Researcher: The target is a VRR-NUC domain-containing protein.

Target sequence: MAIKTEAGEQEAVIQFCEYSGIDVIHIVNEGKRSARYGAELKRLGMRKGFPDLFVPIAKNGYHGLFIELKRDITSKPTKEQLTWIAKLNNAGYYATVCYGADAAIREIKNYFKENR

Starting nanobody, numbered sequentially along its chain: QVQLVESGGGLVQAGGSLRLSCAVSGRITSSSGIGWFRQAPGKEREFVATITLRDGDTLYADSVKGRFTISRDTAKNMVFLQMNSLKIEDTALYYCAVLLGYFSGIFDDSDRYYYWGQGTQVTVSS

The two are predicted to dock like this:
């Protein structure tokens, strides 16, 4: 039985972007680590809760698109994740939370729509 | 910096109507929703209604369906809560709040809302 996972949903988003010619970057903030290695990464600038996906393309007055991707609506964003979303929006990025790959793909398509 | 300012609260007799306003300043993305919550003294904060900014989809708590209507004026960056057929149990401090990020379905969980106003008091008398 296949279980829906955040990683599987993220892979679907990446594949969509590749087929569509859209640059997308996974910002690695997750994964199992020793306490020592985690502390090293934090010293080097890794920040808890930063969004998973970045589209580094300016569009419609935004500097780029960040997506915090959740597996589905049963998964809640953390306070740290919401704080980063708010900070990025205030800094002129389009930053949002998406629940599942279909929602994220829809947001990416919407990000590239021309304003009328 | 996003700020929310509620207005329109007051004293009203049971069966009456009030219209609450939420003025939103600052940047929020079109993937956001704006909702109303309420809190009576000694009780937990309760979800009332939310409207999504891109599609105008709405969600209502069962206790207010058919009596309350949430709407948005996109030109003025305002969200409204029209409250009809008010009951004594509707007495509460009403807050507007911003849901950051795309959603579908019902989010009655205040933990998903990030920005909050200071609230406007609604008091329903018999």
């Amino acid at each position: 039985m296949a279980i829906k996972t955040e990683a599987g949903e993220q892979e679907a988003v990446i594949q969509f972007c590749e087929y569509s010619g859209i640059d997308v970057i996974h910002i690695v903030n997750e994964g199992k680590r020793s306490a020592r290695y985690g502390a090293e990464l934090k010293r080097l600038g890794m920040r808890k809760g930063f969004p998973d996906l970045f589209v580094p393309i300016a569009k419609n007055g935004y500097h780029g698109l960040f997506i915090e991707l959740k597996r589905d609506i049963t998964s809640k964003p953390t306070k740290e994740q919401l704080t980063w979303i708010a900070k990025l929006n205030n800094a002129g990025y389009y930053a949002t939370v998406c629940y599942g790959a279909d929602a994220a793909i829809r947001e990416i398509k919407n990000y590239f729509k021309e304003n009328r | 910096q996003v700020q929310l300012v509620e207005s329109g609260g007051g004293l009203v007799q049971a069966g009456g109507s009030l219209r609450l306003s939420c003025a939103v300043s600052g940047r929020i993305t079109s993937s956001s929703g704006i909702g109303w919550f309420r809190q009576a003294p000694g009780k937990e904060r309760e979800f009332v209604a939310t409207i999504t900014l891109r599609d105008g989809d709405t969600l209502y708590a069962d206790s207010v369906k058919g009596r309350f209507t949430i709407s948005r004026d996109t030109a003025k960056n305002m969200v409204f809560l029209q409250m009809n057929s008010l009951k004594i149990e509707d007495t509460a401090l009403y807050y507007c709040a911003v849901l950051l990020g795309y959603f579908s379905g019902i989010f009655d969980d205040s933990d998903r809302y990030y920005y909050w106003g200071q609230g406007t008091q609604v008091t329903v008398s018999s």

Modeller: All structures and effects on binding here come from prediction, not from laboratory measurement.

Researcher: The first step mutates the binder's tyrosine 114 to lysine. This CDR3 ring rests on the target's helical Leu82, Thr83 and Ala86. What happens to complex formation?

Modeller: It is predicted to be strongly disfavoured, with no reliable pose. A flexible, charged chain probably covers this largely nonpolar patch poorly. The starting design remains our reference.

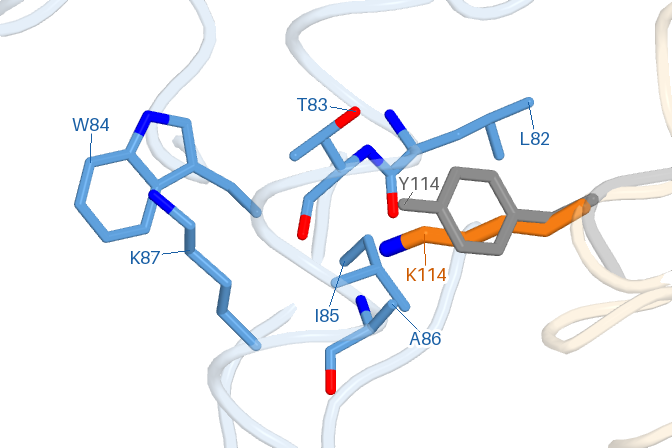
Tyrosine 114 to lysine, overlaid on the reference pose near target Leu82, Thr83 and Ala86, with the old side chain gray, the new one orange and target residues blue. These views use one predicted model apiece and draw its polar contacts as dashes; only those that persist from model to model count as bonds in the text.

Researcher: The binder's CDR3 Gly101 grazes target Thr96 and Val97. Is glycine 101 to alanine stronger or weaker?

Modeller: Much weaker in the prediction, without a credible placement, so it is dropped. There may be no room for even a methyl group, or the loop may need glycine's backbone freedom.

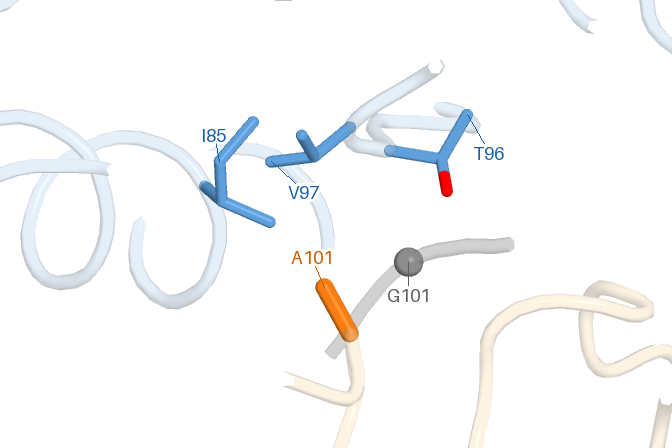
Glycine 101 to alanine, with target Ile85, Thr96 and Val97.

Researcher: Would tyrosine 102 to leucine plus tyrosine 114 to phenylalanine be a gain or a loss? In CDR3, Tyr102 hydrogen-bonds to target Val97, backbone to backbone, while Tyr114 covers the helical patch.

Modeller: A large predicted loss, with no dependable pose. Either mutation could be responsible, so we cannot conclude that the binder needs Tyr114's hydroxyl.

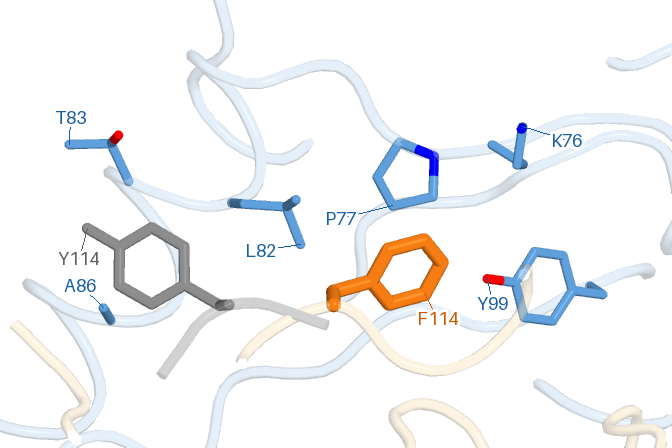
Tyrosine 114 to phenylalanine, with target Leu82, Thr83 and Ala86.

Researcher: How does tyrosine 102 to lysine alone affect the complex, given that backbone bond to target Val97?

Modeller: Formation is predicted to be heavily disfavoured, and the binder finds no convincing position. Lysine could make the same backbone bond, so that contact doesn't explain it. The ring may help shape CDR3.

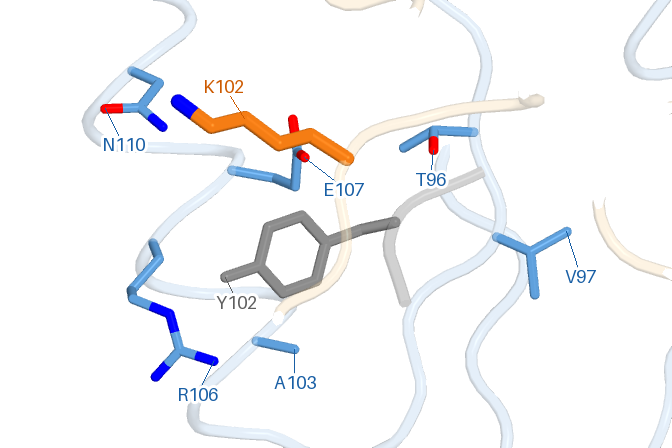
Tyrosine 102 to lysine, with target Val97, Arg106 and Glu107.

Researcher: Next come threonine 29 to proline and phenylalanine 103 to asparagine. The binder's Thr29, in CDR1, leans on target Tyr94, and Phe103, in CDR3, has no consistent contact. Stronger or weaker?

Modeller: Predicted to be stronger, and this becomes the reference. Pro29 lies against target Asn89, Tyr94 and Thr96, while Asn103 and the binder's Ile106 reach target Ile73. The binder's Leu100 leaves target Ile85. Proline may stiffen CDR1 against the target's strand, but the credit belongs to the pair.

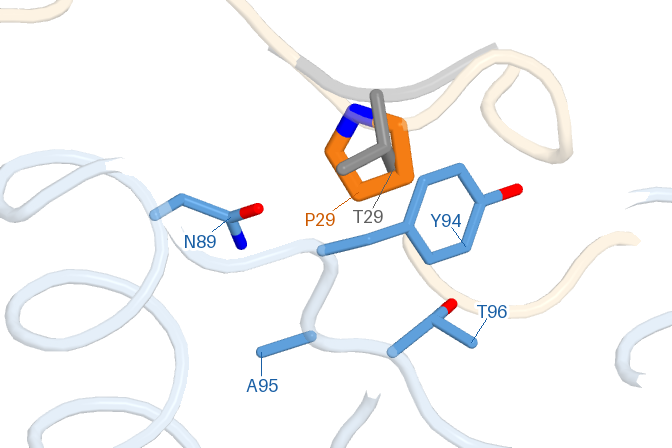
Threonine 29 to proline, with target Asn89, Tyr94, Ala95 and Thr96.

Researcher: The binder's CDR1 Ser31 hydrogen-bonds to target Tyr94, Thr96 and Glu107. Is serine 31 to aspartate a gain or a loss?

Modeller: A predicted loss, so serine stays. Aspartate keeps the bonds to Tyr94 and Thr96 but loses the one to Glu107. Its negative charge now sits beside that glutamate, and repulsion is the likely cost.

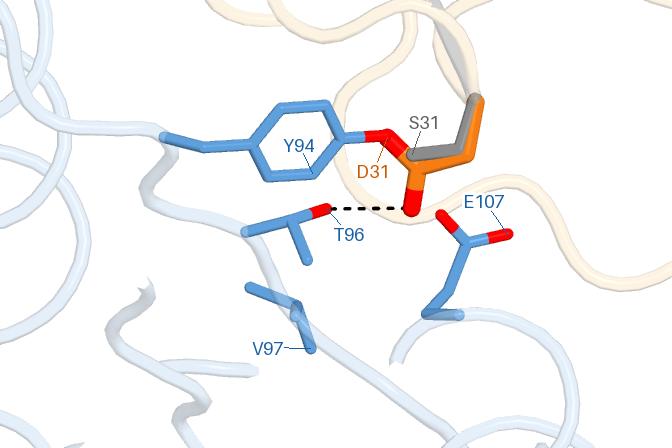
Serine 31 to aspartate, with target Tyr94, Thr96 and Glu107.

Researcher: What does serine 31 to asparagine do to complex formation, starting from those same serine bonds?

Modeller: It is predicted to favour it, giving a new reference. Asn31 bonds to target Tyr94, Thr96 and the backbone of Val97, and rests against Glu107. Asparagine is about aspartate's size but neutral and able to donate hydrogen bonds, which probably suits this acidic neighbour.

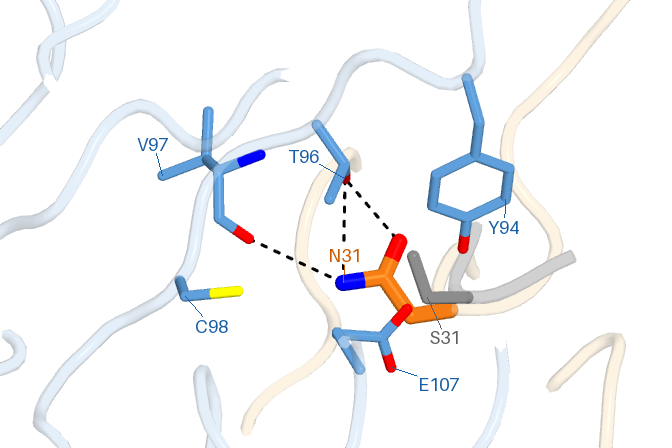
Serine 31 to asparagine, with target Tyr94, Thr96, Val97 and Glu107.

Researcher: Now arginine 27 to serine with glycine 101 to leucine. The binder's Arg27, in CDR1, brushes target Gly61, Tyr62, Asn89 and Gly92, and Gly101 skims Thr96, Val97 and Tyr99. Stronger or weaker?

Modeller: Far weaker by prediction, with no trustworthy pose. Since alanine at 101 was already costly, leucine is the likelier cause, though the serine's share is unknown.

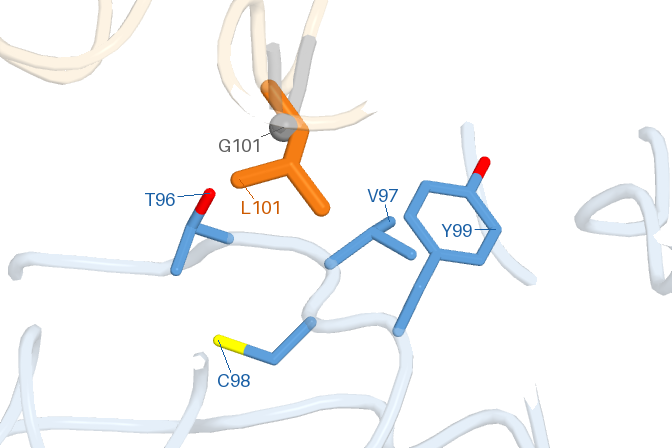
Glycine 101 to leucine, with target Thr96, Val97 and Tyr99.

Researcher: The binder's CDR2 Leu53 makes no lasting contact with the target. Would leucine 53 to alanine be a gain or a loss?

Modeller: A predicted gain, and it joins the reference. Alanine makes no steady contact either. Elsewhere, the binder's Leu100 meets target Leu82, and its Asn31 loses the bond to target Val97. The contacts offer no clear explanation, so the effect may be indirect.

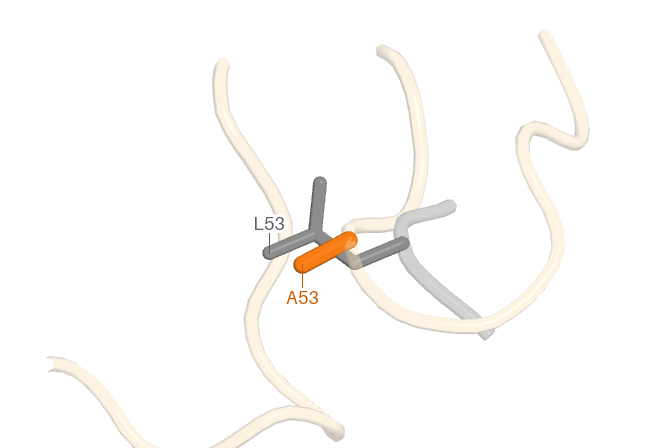
Leucine 53 to alanine, with no target residue near enough to draw.

Researcher: The binder's CDR1 Ser30 bonds to target Tyr94 through both backbone and side chain. How does serine 30 to tryptophan affect the complex?

Modeller: Formation is predicted to be about unchanged, so we keep serine. Tryptophan retains the backbone bond and lies against Tyr94, while the binder's Asn31 backbone and Arg54 lose bonds to that tyrosine. Added packing may offset lost hydrogen bonding.

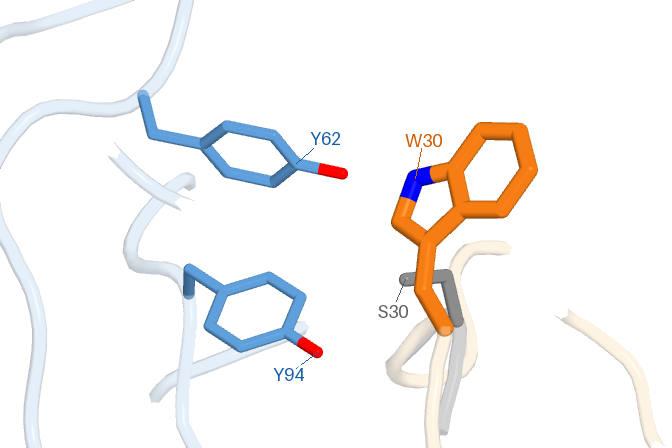
Serine 30 to tryptophan, with target Tyr62 and Tyr94.

Researcher: In this reference, the binder's Tyr114 rests on target Leu82 and hydrogen-bonds to Thr83. Is tyrosine 114 to arginine stronger or weaker?

Modeller: Predicted to be much weaker, with no reliable placement. Arginine can donate hydrogen bonds, yet fares like lysine, suggesting that this helix prefers an uncharged ring to a long cation.

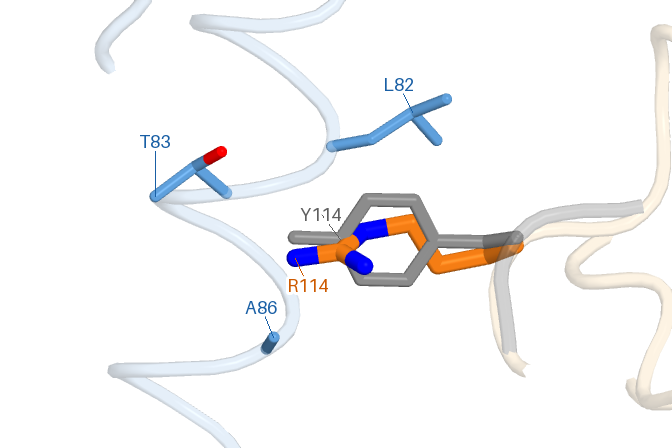
Tyrosine 114 to arginine, overlaid on the reference pose near target Leu82, Thr83 and Ala86.

Researcher: Take serine 30 to threonine with arginine 112 to lysine. The binder's Ser30 bonds to target Tyr94. Its CDR3 Arg112 bonds to target Tyr99 and the Ile73 backbone, and lies along Lys76 despite their like charges. Gain or loss?

Modeller: A large predicted loss. Thr30 preserves the Tyr94 bonds. Lys112 keeps the Ile73 bond but only packs against Tyr99, and the binder's Tyr114 loses its bond to target Thr83. Arginine's broad, branched tip may bridge this site better, although neither mutation is isolated.

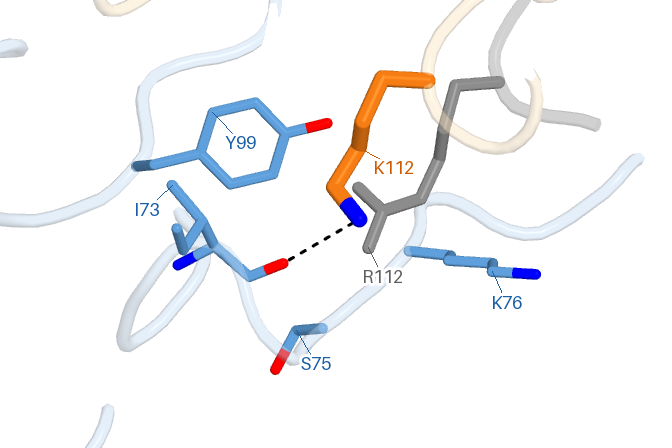
Arginine 112 to lysine, with target Ile73, Lys76 and Tyr99.

Researcher: The binder's CDR3 Asp111 now only grazes target Lys76. What does aspartate 111 to arginine do to complex formation?

Modeller: It is predicted to leave it essentially unaffected, and is not carried forward. Arg111 bonds to Lys76 through its own backbone, while the binder's Leu100 and Tyr114 lose contacts with the target helix. Charge at 111 seems to matter little in this reference.

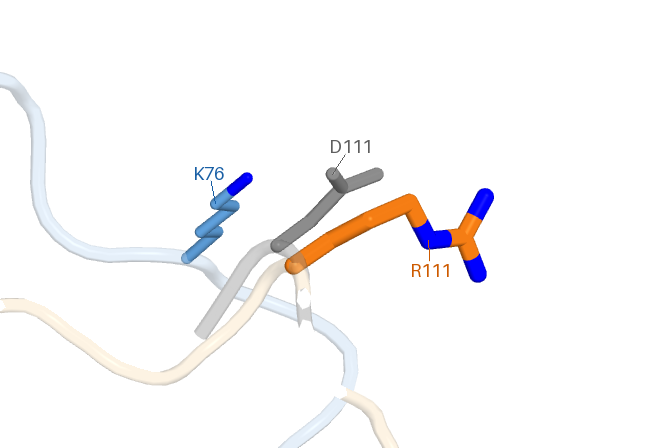
Aspartate 111 to arginine, with target Lys76.

Researcher: In CDR1, Arg27 rests on target Asn89, and Pro29 on target Tyr94, Ala95 and Thr96. Is arginine 27 to leucine with proline 29 to phenylalanine stronger or weaker?

Modeller: Far weaker in the prediction, and the binder docks differently. Leu27 meets target Ala86, while Phe29 has no stable contact. Losing proline's compact fit may dislodge CDR1, but the leucine could contribute too.

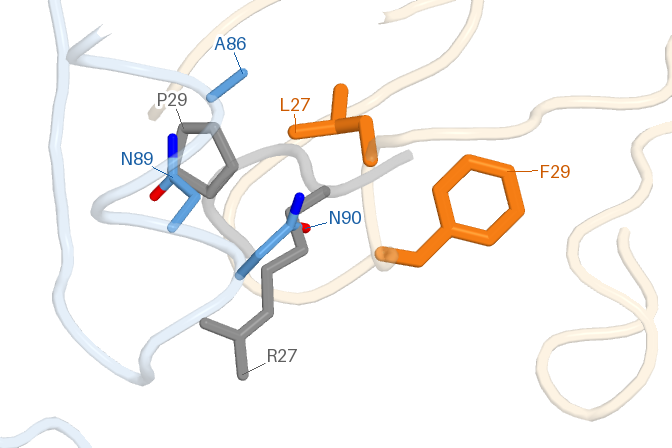
Arginine 27 to leucine and proline 29 to phenylalanine, with the reference overlaid on the variant's pose near target Ala86, Asn89 and Asn90.

Researcher: The binder's CDR3 Gly105 just brushes target Ile73. Would glycine 105 to isoleucine be a gain or a loss?

Modeller: A large predicted loss. Isoleucine still hardly reaches Ile73, and neighbouring contacts shift: the binder's Ile106 leaves target Ile73 and Tyr99, while its Phe107 and Asn103 move onto them, respectively. The branched side chain may distort the loop.

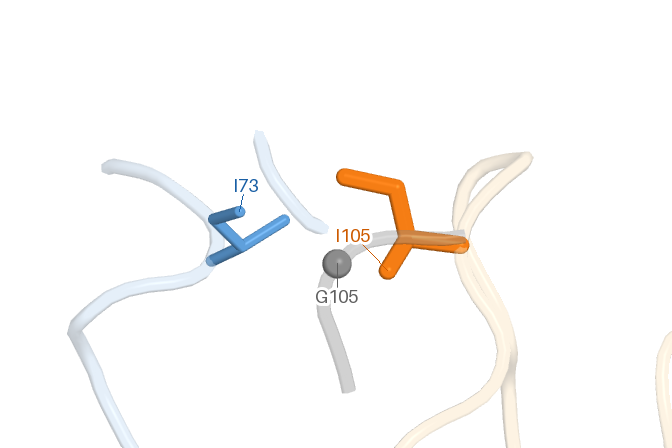
Glycine 105 to isoleucine, with target Ile73.

Researcher: From the same light touch on target Ile73, how does glycine 105 to aspartate affect the complex?

Modeller: Formation is predicted to stay about level, so the reference stands. Aspartate also only grazes Ile73, and the binder's Ile106 keeps its contacts. Glycine is therefore not essential here, and isoleucine's cost probably reflects its branching or hydrophobic bulk.

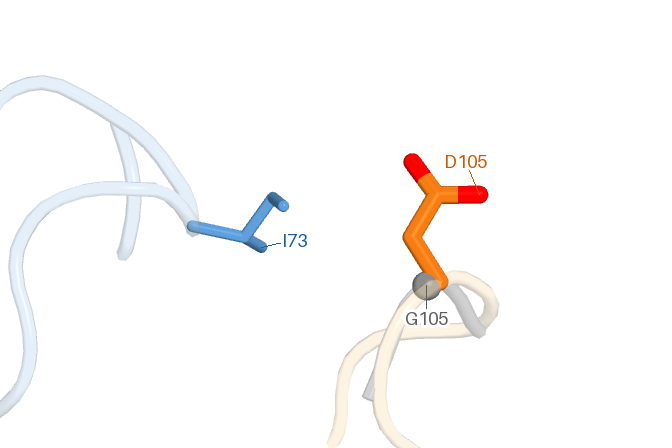
Glycine 105 to aspartate, with target Ile73.

Researcher: Consider arginine 54 to tyrosine with isoleucine 106 to valine. The binder's CDR2 Arg54 forms a salt bridge with target Glu107, bonds to Tyr94 and rests on Asn110. Its CDR3 Ile106 covers target Ile73 and Tyr99. Stronger or weaker?

Modeller: Predicted to be much weaker. Tyr54 only skims target Asn110 and Lys113, and Val106 holds Ile73 but misses Tyr99. A new salt bridge from the binder's Asp109 to target Lys76 does not compensate. Losing the Glu107 pairing is a plausible cause, but so is the shorter valine.

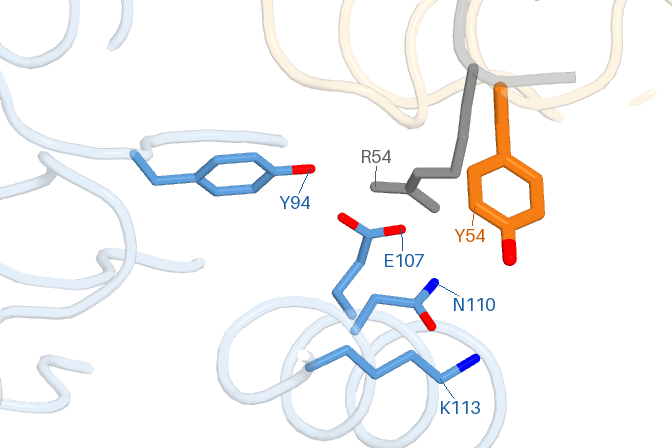
Arginine 54 to tyrosine, with target Tyr94, Glu107, Asn110 and Lys113.

Researcher: Which design is best overall?

Modeller: The reference carrying threonine 29 to proline, serine 31 to asparagine, leucine 53 to alanine and phenylalanine 103 to asparagine. It is predicted to bind far better than the start, with a confidently modelled interface.

Final sequence: QVQLVESGGGLVQAGGSLRLSCAVSGRIPSNSGIGWFRQAPGKEREFVATITARDGDTLYADSVKGRFTISRDTAKNMVFLQMNSLKIEDTALYYCAVLLGYNSGIFDDSDRYYYWGQGTQVTVSS

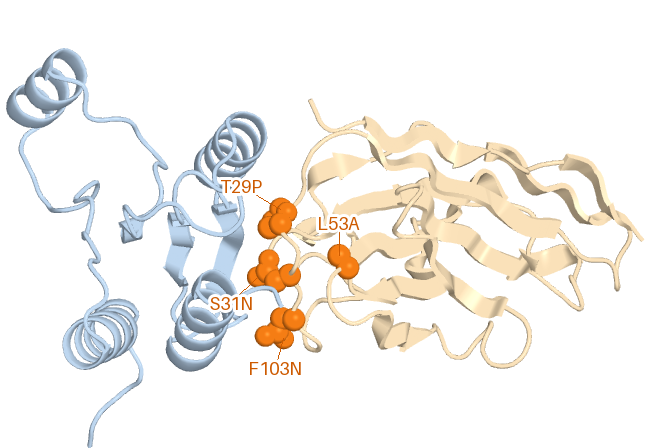
The final complex, with the target pale blue, the binder pale orange and the mutated side chains as orange spheres.

Researcher: What does this target want from a binder?

Modeller: The predictions favour a close CDR1 fit along the target's Tyr94 to Thr96 strand, with compact Pro29 and a neutral hydrogen-bonding Asn31. Near target Glu107, the best design offers the positive Arg54. In CDR3, Tyr114 covers the target's Leu82 and Thr83, while hydrophobic Ile106 and hydrogen-bonding Arg112 engage its Ile73 and Tyr99, with Asn103 alongside. Support for the binder's positions 29, 54, 103, 106 and 112 comes only from paired mutations.

Away from direct side-chain packing, the predictions favour Gly101, Tyr102 and a small residue at 53, while 30 and 111 tolerate very different side chains. They argue against an acid at 31, lysine at 102, a positive charge at 114, isoleucine at 105 and even a small side chain at 101.